# Shaping an antibody against a DUF2190 protein

The target is a DUF2190 domain-containing protein from Hyphomicrobiales.

Target sequence: MDRLLIKTATAGGSIAHRRFVKFSADGTIVQASAATDLIVGVSDCPNGAVTGERADYILLGIAEIDIGGTVARGAFVTSDANGKAVAAAPASGANAVTAGQMRVSAVGGDIAEIFVHTGMMQGA

Starting antibody Fv, with heavy chain (HC) and light chain (LC) each numbered sequentially: VH: EVQLVESGGGLVQPGGSLRLSCAASGFTFSIYFMSWVRQAPGKGPEWVANIYLDGDYKHYVDSVKGRFTISRDNAKNSLYLQMNSLRAEDTAVYYCARLVLFGLYFDYWGQGTLVTVSS VL: DIQMTQSPSSLSASVGDRVTVTCRASEFIYLNLNWYQQKPGKAPKVLIYAASYLQSGVPSRFSGSGSGTDFTLTISSLQPEDFATYYCQQYDDLDITFGQGTKLEIK

In silico complex, binder last:
Amino acid sequence: MDRLLIKTATAGGSIAHRRFVKFSADGTIVQASAATDLIVGVSDCPNGAVTGERADYILLGIAEIDIGGTVARGAFVTSDANGKAVAAAPASGANAVTAGQMRVSAVGGDIAEIFVHTGMMQGA
Amino acid sequence: EVQLVESGGGLVQPGGSLRLSCAASGFTFSIYFMSWVRQAPGKGPEWVANIYLDGDYKHYVDSVKGRFTISRDNAKNSLYLQMNSLRAEDTAVYYCARLVLFGLYFDYWGQGTLVTVSS
Amino acid sequence: DIQMTQSPSSLSASVGDRVTVTCRASEFIYLNLNWYQQKPGKAPKVLIYAASYLQSGVPSRFSGSGSGTDFTLTISSLQPEDFATYYCQQYDDLDITFGQGTKLEIK
């Protein structure tokens, strides 16, 4: 499965390739930096992007993501401080922002596939 | 309260055309992905088409490509399905459905509108 | 396209029974499966998303499990209001597909 919805926005700061992104203003994205950020997708910027440049991001479909810590196959994920994927682990009854689900298990420092479909989940 | 109300179904001959409408209320329509899902008598549901936000991206099941066009008017909170070159196998109840991006499931469905394609 | 095959096609059970419905995908779909309940004359209602997550407002007697190609919906203690047809739906391919359904009848 590789059907992707890809959008372009203006970079509002430095964005590395394969990182979660969020809006910082209308039409402007920055790299995500926290699990509470409202993630809109995964950057598809092979050479990165800097302020003022056009930056592509994947908001639906399969993307490669840099992994920030151990994640299990099928796990819902969110952003760490560097826009990398970590497990979304909301406390019982609490909501967490999620960027999608891992297609494979991975450890910090890996590049792995994520199915991007952003939203909220509630802890069990 | 989320409401989705379909209209425009009816009896049509093969090769004919029909336009379905869905009026949405009770939520911010413009930030939700919307879908048409149909269900033939005695059968399971079949996804027909998705439309994303401002209509930037549309996606169709193969059996309707080139014949059906999904569209939306966010100012009117309305979803549409233009159906051309209708065939007997298009006979179904057609549901307007709200697509939840997280998990790609349909959390609210309308009551449905019946489309019958018959000589 | 990913084909979804449900079993059994129909079953009868008594109030209080544990009921299991299965769904098999023709391809590996990871955890990308949702479950719906449909009562006569009504649109389907989502019960479970992403294989095992319970939708808000759905009773806890419903649960989902499985991964890869084989998935299960379980009702731990069947209630009279649970007679319905149950559908699985995959989303690993953006060409979304549903199973053919399992009709659950209450004795």

Every structure and binding change here is a computational prediction, not a measurement.

## The heavy-chain loops and their light-chain neighbours

Suppose the starting design, our first reference, carries HC Tyr52→Gly, LC Leu31→Lys and LC Tyr53→Trp. Would it be a poorer binder? Yes, it is predicted to be, so the reference stands.

HC Tyr52 originally rests on target Leu5 and Leu60, LC Tyr53 covers target Phe76 and Met121, and LC Leu31 only grazes the surface. Glycine may leave a hydrophobic gap, but the variant cannot be placed reliably, and any of the three mutations could be responsible.

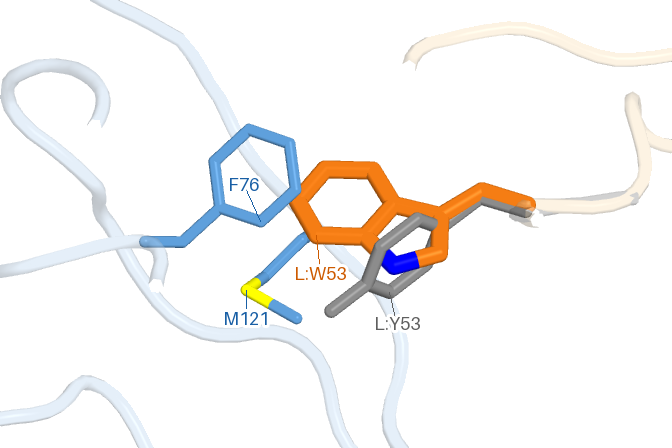
LC Tyr53→Trp is overlaid on the earlier pose near target Phe76 and Met121, with the old side chain gray, the new one orange and target residues blue. Each close-up shows one of several predicted models, with close polar atoms joined by dashes; only those that persist from model to model count as bonds in the text.

How would you describe the impact of HC Val100→Leu on binding? Positive, by prediction, and this becomes the reference. Neither side chain keeps steady contact with the target, but nearby HC Phe102 gains a backbone-to-backbone hydrogen bond with target Thr118. Leucine may help indirectly by adjusting the CDR-H3 loop.

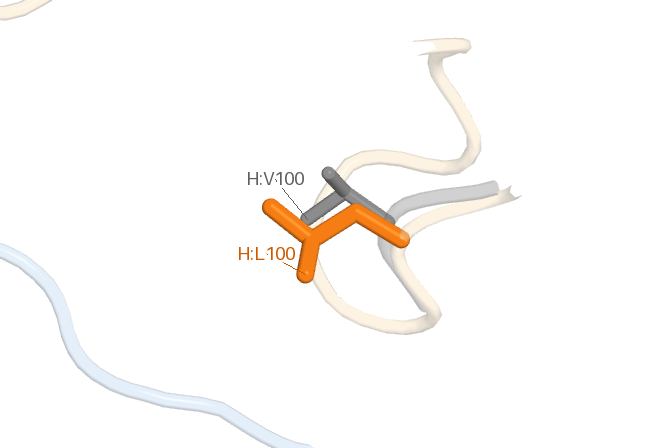
HC Val100→Leu is shown with no target residue close enough to draw.

What's the likely effect of HC Tyr52→Gly, LC Leu31→Lys and LC Asp95→Pro? A large predicted loss in binding, so all three are dropped. In the reference, HC Tyr52 lies against target Leu5, Lys7 and Leu59, LC Leu31 meets target Gly74, and LC Asp95 has no stable partner. The variant's placement is uncertain. Suspicion falls on the two mutations shared with the first step, though neither is tested alone.

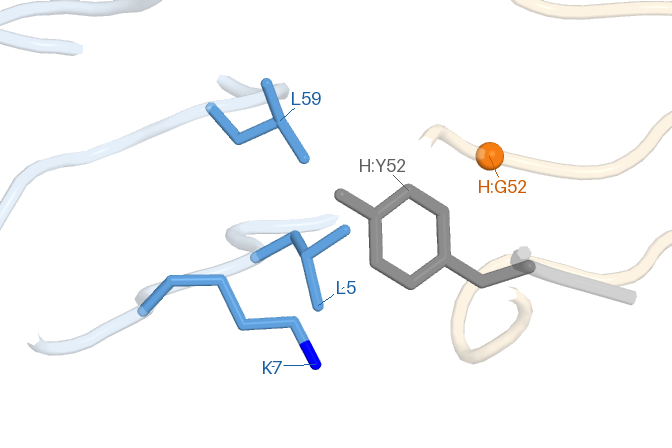
HC Tyr52→Gly is shown with target Leu5, Lys7 and Leu59.

Does HC Phe33→Ile favour binding or disfavour it? It strongly disfavours it in the model, and the reference stays. The phenylalanine ring sits against target Leu5 and Leu60. Isoleucine, smaller and branched close to the backbone, may fit poorly there, but no dependable structure confirms this.

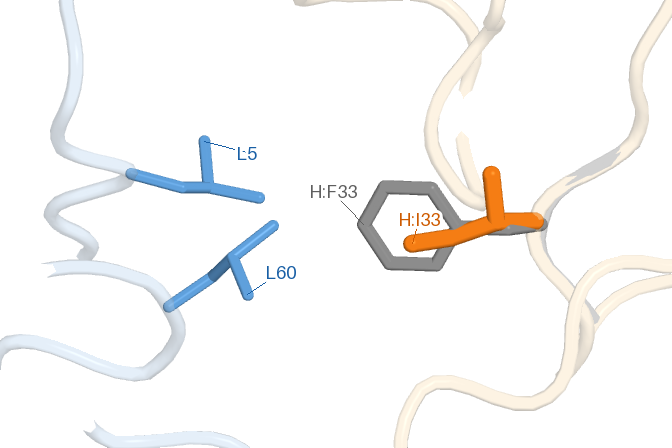
HC Phe33→Ile is overlaid on the earlier pose beside target Leu5 and Leu60.

Suppose HC Tyr52→Asp, HC Phe102→Leu and LC Tyr91→Phe are present. Would binding be poorer? No, it is predicted to be better, and all three carry forward.

HC Asp52 forms a salt bridge with target Lys7, whose positive charge tyrosine could not match. HC Leu102 keeps phenylalanine's contacts with target Phe76, Thr98, Gly119, Met120 and Met121, plus the backbone bond to Thr118. LC Phe91, lacking a hydroxyl, loses a hydrogen bond to target Gln101, but retains Phe115 and adds His117. The salt bridge is a plausible source of the gain, although this step does not isolate it.

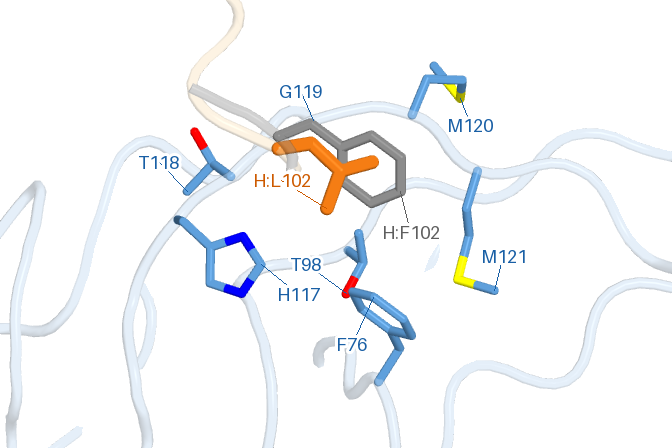
HC Phe102→Leu is shown with target Phe76, Thr98 and His117 through Met121.

## Around target Leu5, Lys7 and Thr118

How would you describe the impact of HC Tyr57→Thr, LC Asp95→Pro and LC Ile96→Trp? Strongly negative for predicted binding, so none is kept. HC Tyr57 leans on target Leu5, while neither LC residue touches the target consistently. A bulky tryptophan might crowd the antibody's own loops, but without a trustworthy pose the cause remains open.

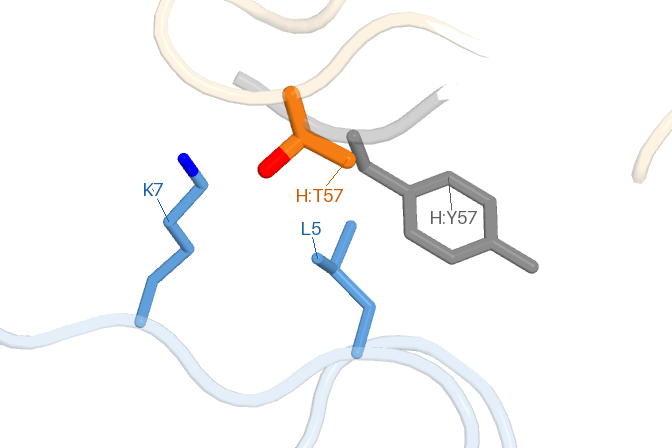
HC Tyr57→Thr is shown with target Leu5 and Lys7.

What's the likely effect of HC Phe33→Leu, HC Tyr57→Thr and HC Tyr105→Arg? A gain in computed binding, giving a new reference.

HC Leu33 gives up the ring's contacts with target Leu5 and Leu59, while HC Leu101 picks up Leu59. HC Thr57 still reaches target Leu5, so that contact apparently needs no ring. HC position 105 has no steady target partner before or after, and HC Asp56 loses its salt bridge to target Lys7. These contacts do not readily explain the gain.

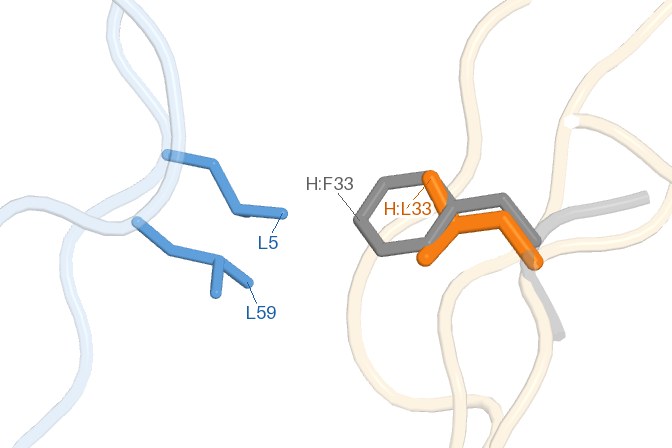
HC Phe33→Leu is shown with target Leu5 and Leu59.

Does HC Leu102→Met favour binding or disfavour it? The prediction strongly disfavours it, so leucine stays. Methionine touches the same target residues and keeps the backbone bond to Thr118, and the LC even gains contacts with target Phe76 and Phe115. The contacts leave the loss unexplained, though a flexible methionine may fit less snugly than leucine or phenylalanine.

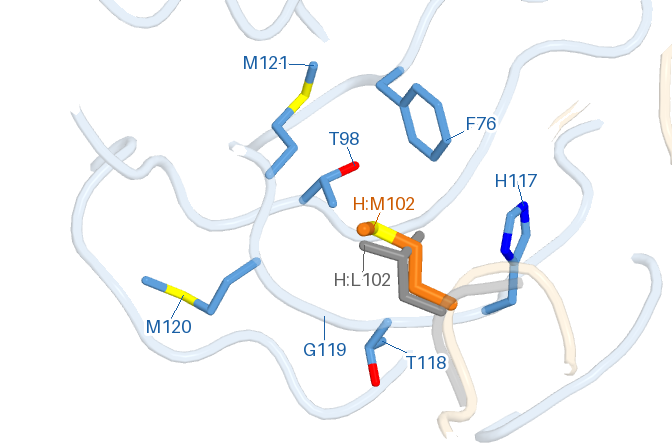
HC Leu102→Met is shown with target Phe76, Thr98 and His117 through Met121.

Suppose HC Asp52→Met is present. Would the antibody be a poorer binder? Yes, far poorer in the model, and the mutation is discarded. Aspartate touches target Leu5 and pairs with Lys7. The variant has no reliable pose, but neutral methionine cannot form that salt bridge, which suggests that the charge is valuable.

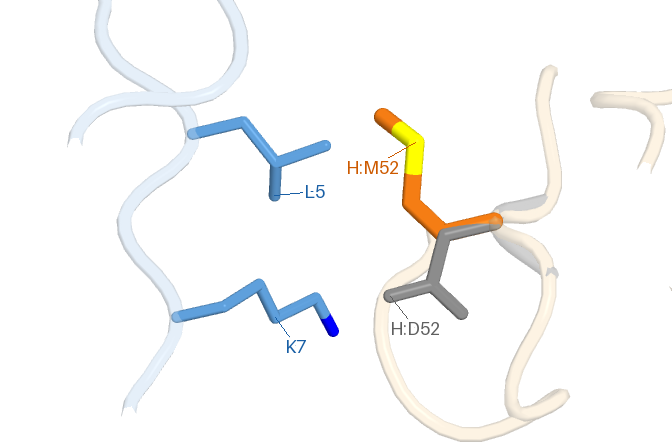
HC Asp52→Met is overlaid on the earlier pose beside target Leu5 and Lys7.

## Near the target's arginines and lysine

How would you describe the impact of LC Asp95→Pro alone? Positive for predicted binding, and it joins the reference. Aspartate only brushes target Arg3, and proline makes no lasting contact, so the benefit may come from restraining the CDR-L3 backbone. This mutation also appears in two earlier losing combinations, a reminder that a group's result says little about each member.

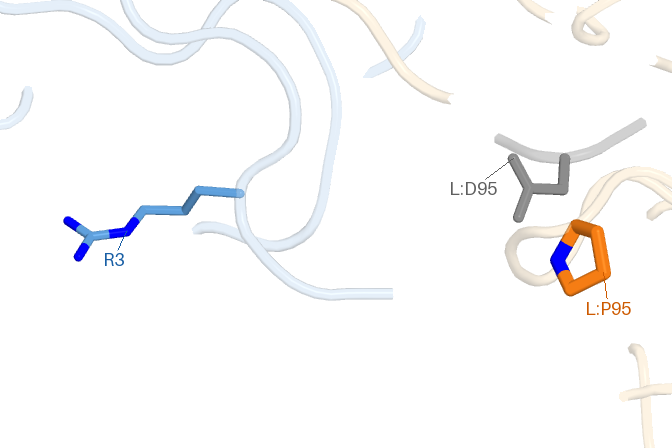
LC Asp95→Pro is shown with target Arg3.

What's the likely effect of LC Tyr30→Asp? A large loss in modelled binding, so tyrosine remains. Its ring lies against target Arg73 and Arg103, whereas the aspartate variant cannot be positioned with confidence. An acid might seem a natural partner for arginines, but these may prefer a broad aromatic face that a short carboxylate cannot supply.

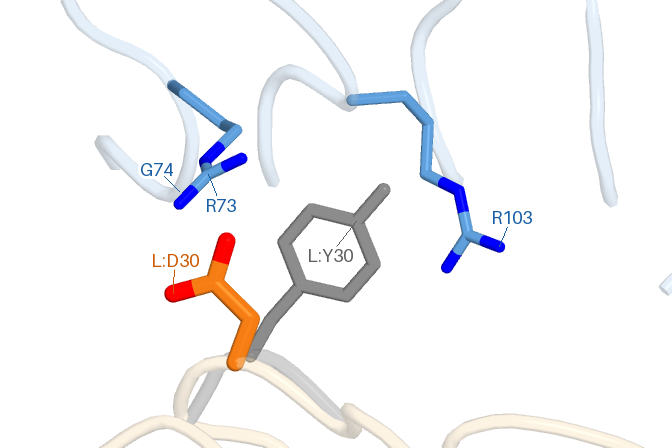
LC Tyr30→Asp is overlaid on the earlier pose beside target Arg73, Gly74 and Arg103.

Does HC Asp54→His favour binding or disfavour it? It is predicted to disfavour it, leaving the reference unchanged. HC Asp54 forms a salt bridge with target Lys7, while histidine finds no stable partner. HC Asp56 takes up a bridge to that lysine, apparently without making up the difference.

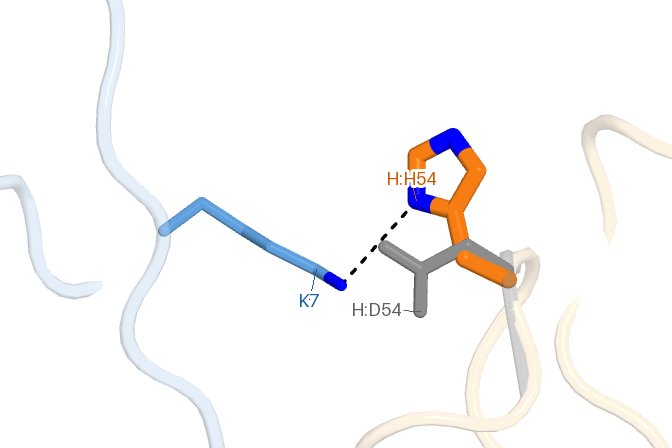
HC Asp54→His is shown with target Lys7.

## From the target's N-terminus to Phe76 and His117

Suppose HC His59→Asp, LC Ala50→Ser and LC Asp93→Gln are present. Would binding be poorer? Yes, according to the prediction, so they are set aside. HC position 59 loses its contact with target Leu4. LC Ser50 only skims target Phe76, where alanine's methyl group sits closely, and LC Gln93 loosens the contact with target Met1. Any of these losses could contribute.

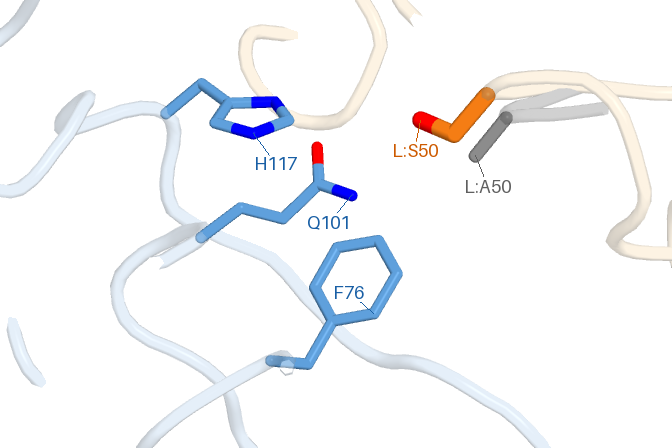
LC Ala50→Ser is shown with target Phe76, Gln101 and His117.

How would you describe the impact of LC Phe28→Met? Negligible for predicted binding, and the reference holds. The ring's contact with target Arg73 disappears, while HC Leu104 gains one with target Met1. Either the two changes offset each other or the ring contributes little.

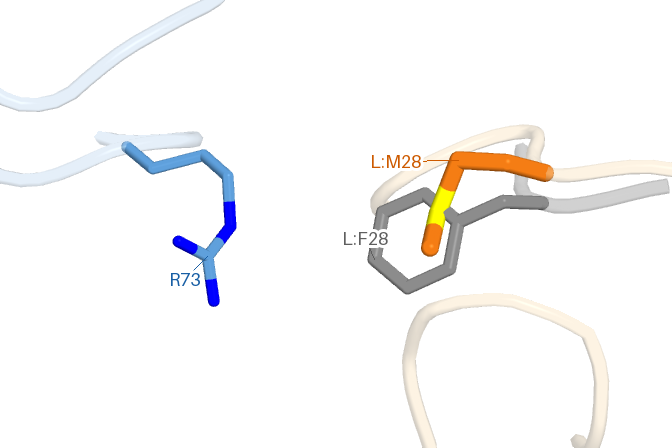
LC Phe28→Met is shown with target Arg73.

What's the likely effect of HC Gly103→Ile? A large computed loss in binding, so glycine stays. Its backbone forms a hydrogen bond with target His117, and no convincing arrangement emerges with isoleucine. A branched side chain may lack room, or may prevent a backbone shape that glycine allows.

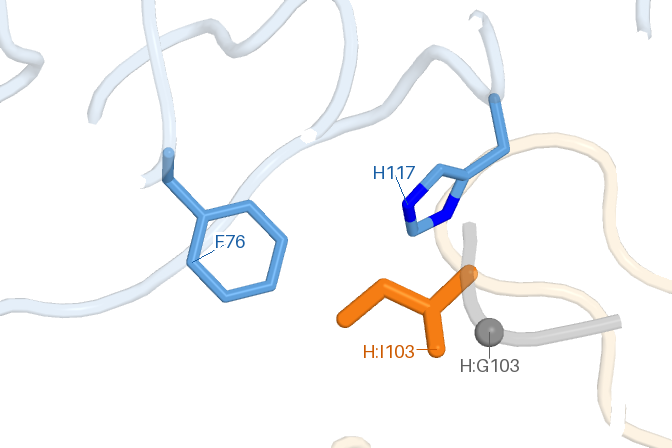
HC Gly103→Ile is overlaid on the earlier pose beside target Phe76 and His117.

## The whole interface

The best design combines HC Phe33→Leu, Tyr52→Asp, Tyr57→Thr, Val100→Leu, Phe102→Leu and Tyr105→Arg with LC Tyr91→Phe and Asp95→Pro. Its interface is modelled with confidence, and its predicted binding is far better than the starting design's.

Final sequence: VH: EVQLVESGGGLVQPGGSLRLSCAASGFTFSIYLMSWVRQAPGKGPEWVANIDLDGDTKHYVDSVKGRFTISRDNAKNSLYLQMNSLRAEDTAVYYCARLLLLGLRFDYWGQGTLVTVSS VL: DIQMTQSPSSLSASVGDRVTVTCRASEFIYLNLNWYQQKPGKAPKVLIYAASYLQSGVPSRFSGSGSGTDFTLTISSLQPEDFATYYCQQFDDLPITFGQGTKLEIK

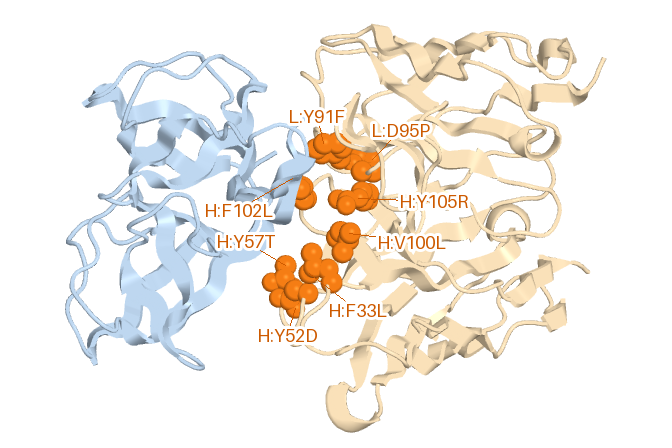
The final complex shows the target in pale blue and the antibody in pale orange, with side chains that differ from the start as orange spheres.

What does this target want? The predictions favour a CDR-H3 that hydrogen-bonds through its backbone to target His117 and Thr118, with leucine at HC 102 against the hydrophobic Phe76, Met120 and Met121 patch, and glycine at HC 103. They also favour aspartates at HC 52 and 54 facing target Lys7, and an aromatic ring at LC 30 against target Arg73 and Arg103. Leucine at HC 100 and proline at LC 95 appear to help indirectly.

Other contacts persist without being tested alone: HC Leu101 and Leu104 cover target Leu60, LC Ala50 and Tyr53 meet target Phe76, and LC Asp92 pairs with target Arg103.

The predictions argue against removing either aspartate beside target Lys7, adding bulk at HC 103, or trading the LC 30 ring for an acid. Even conservative-looking swaps need care, since isoleucine at HC 33 and methionine at HC 102 both carry large predicted costs.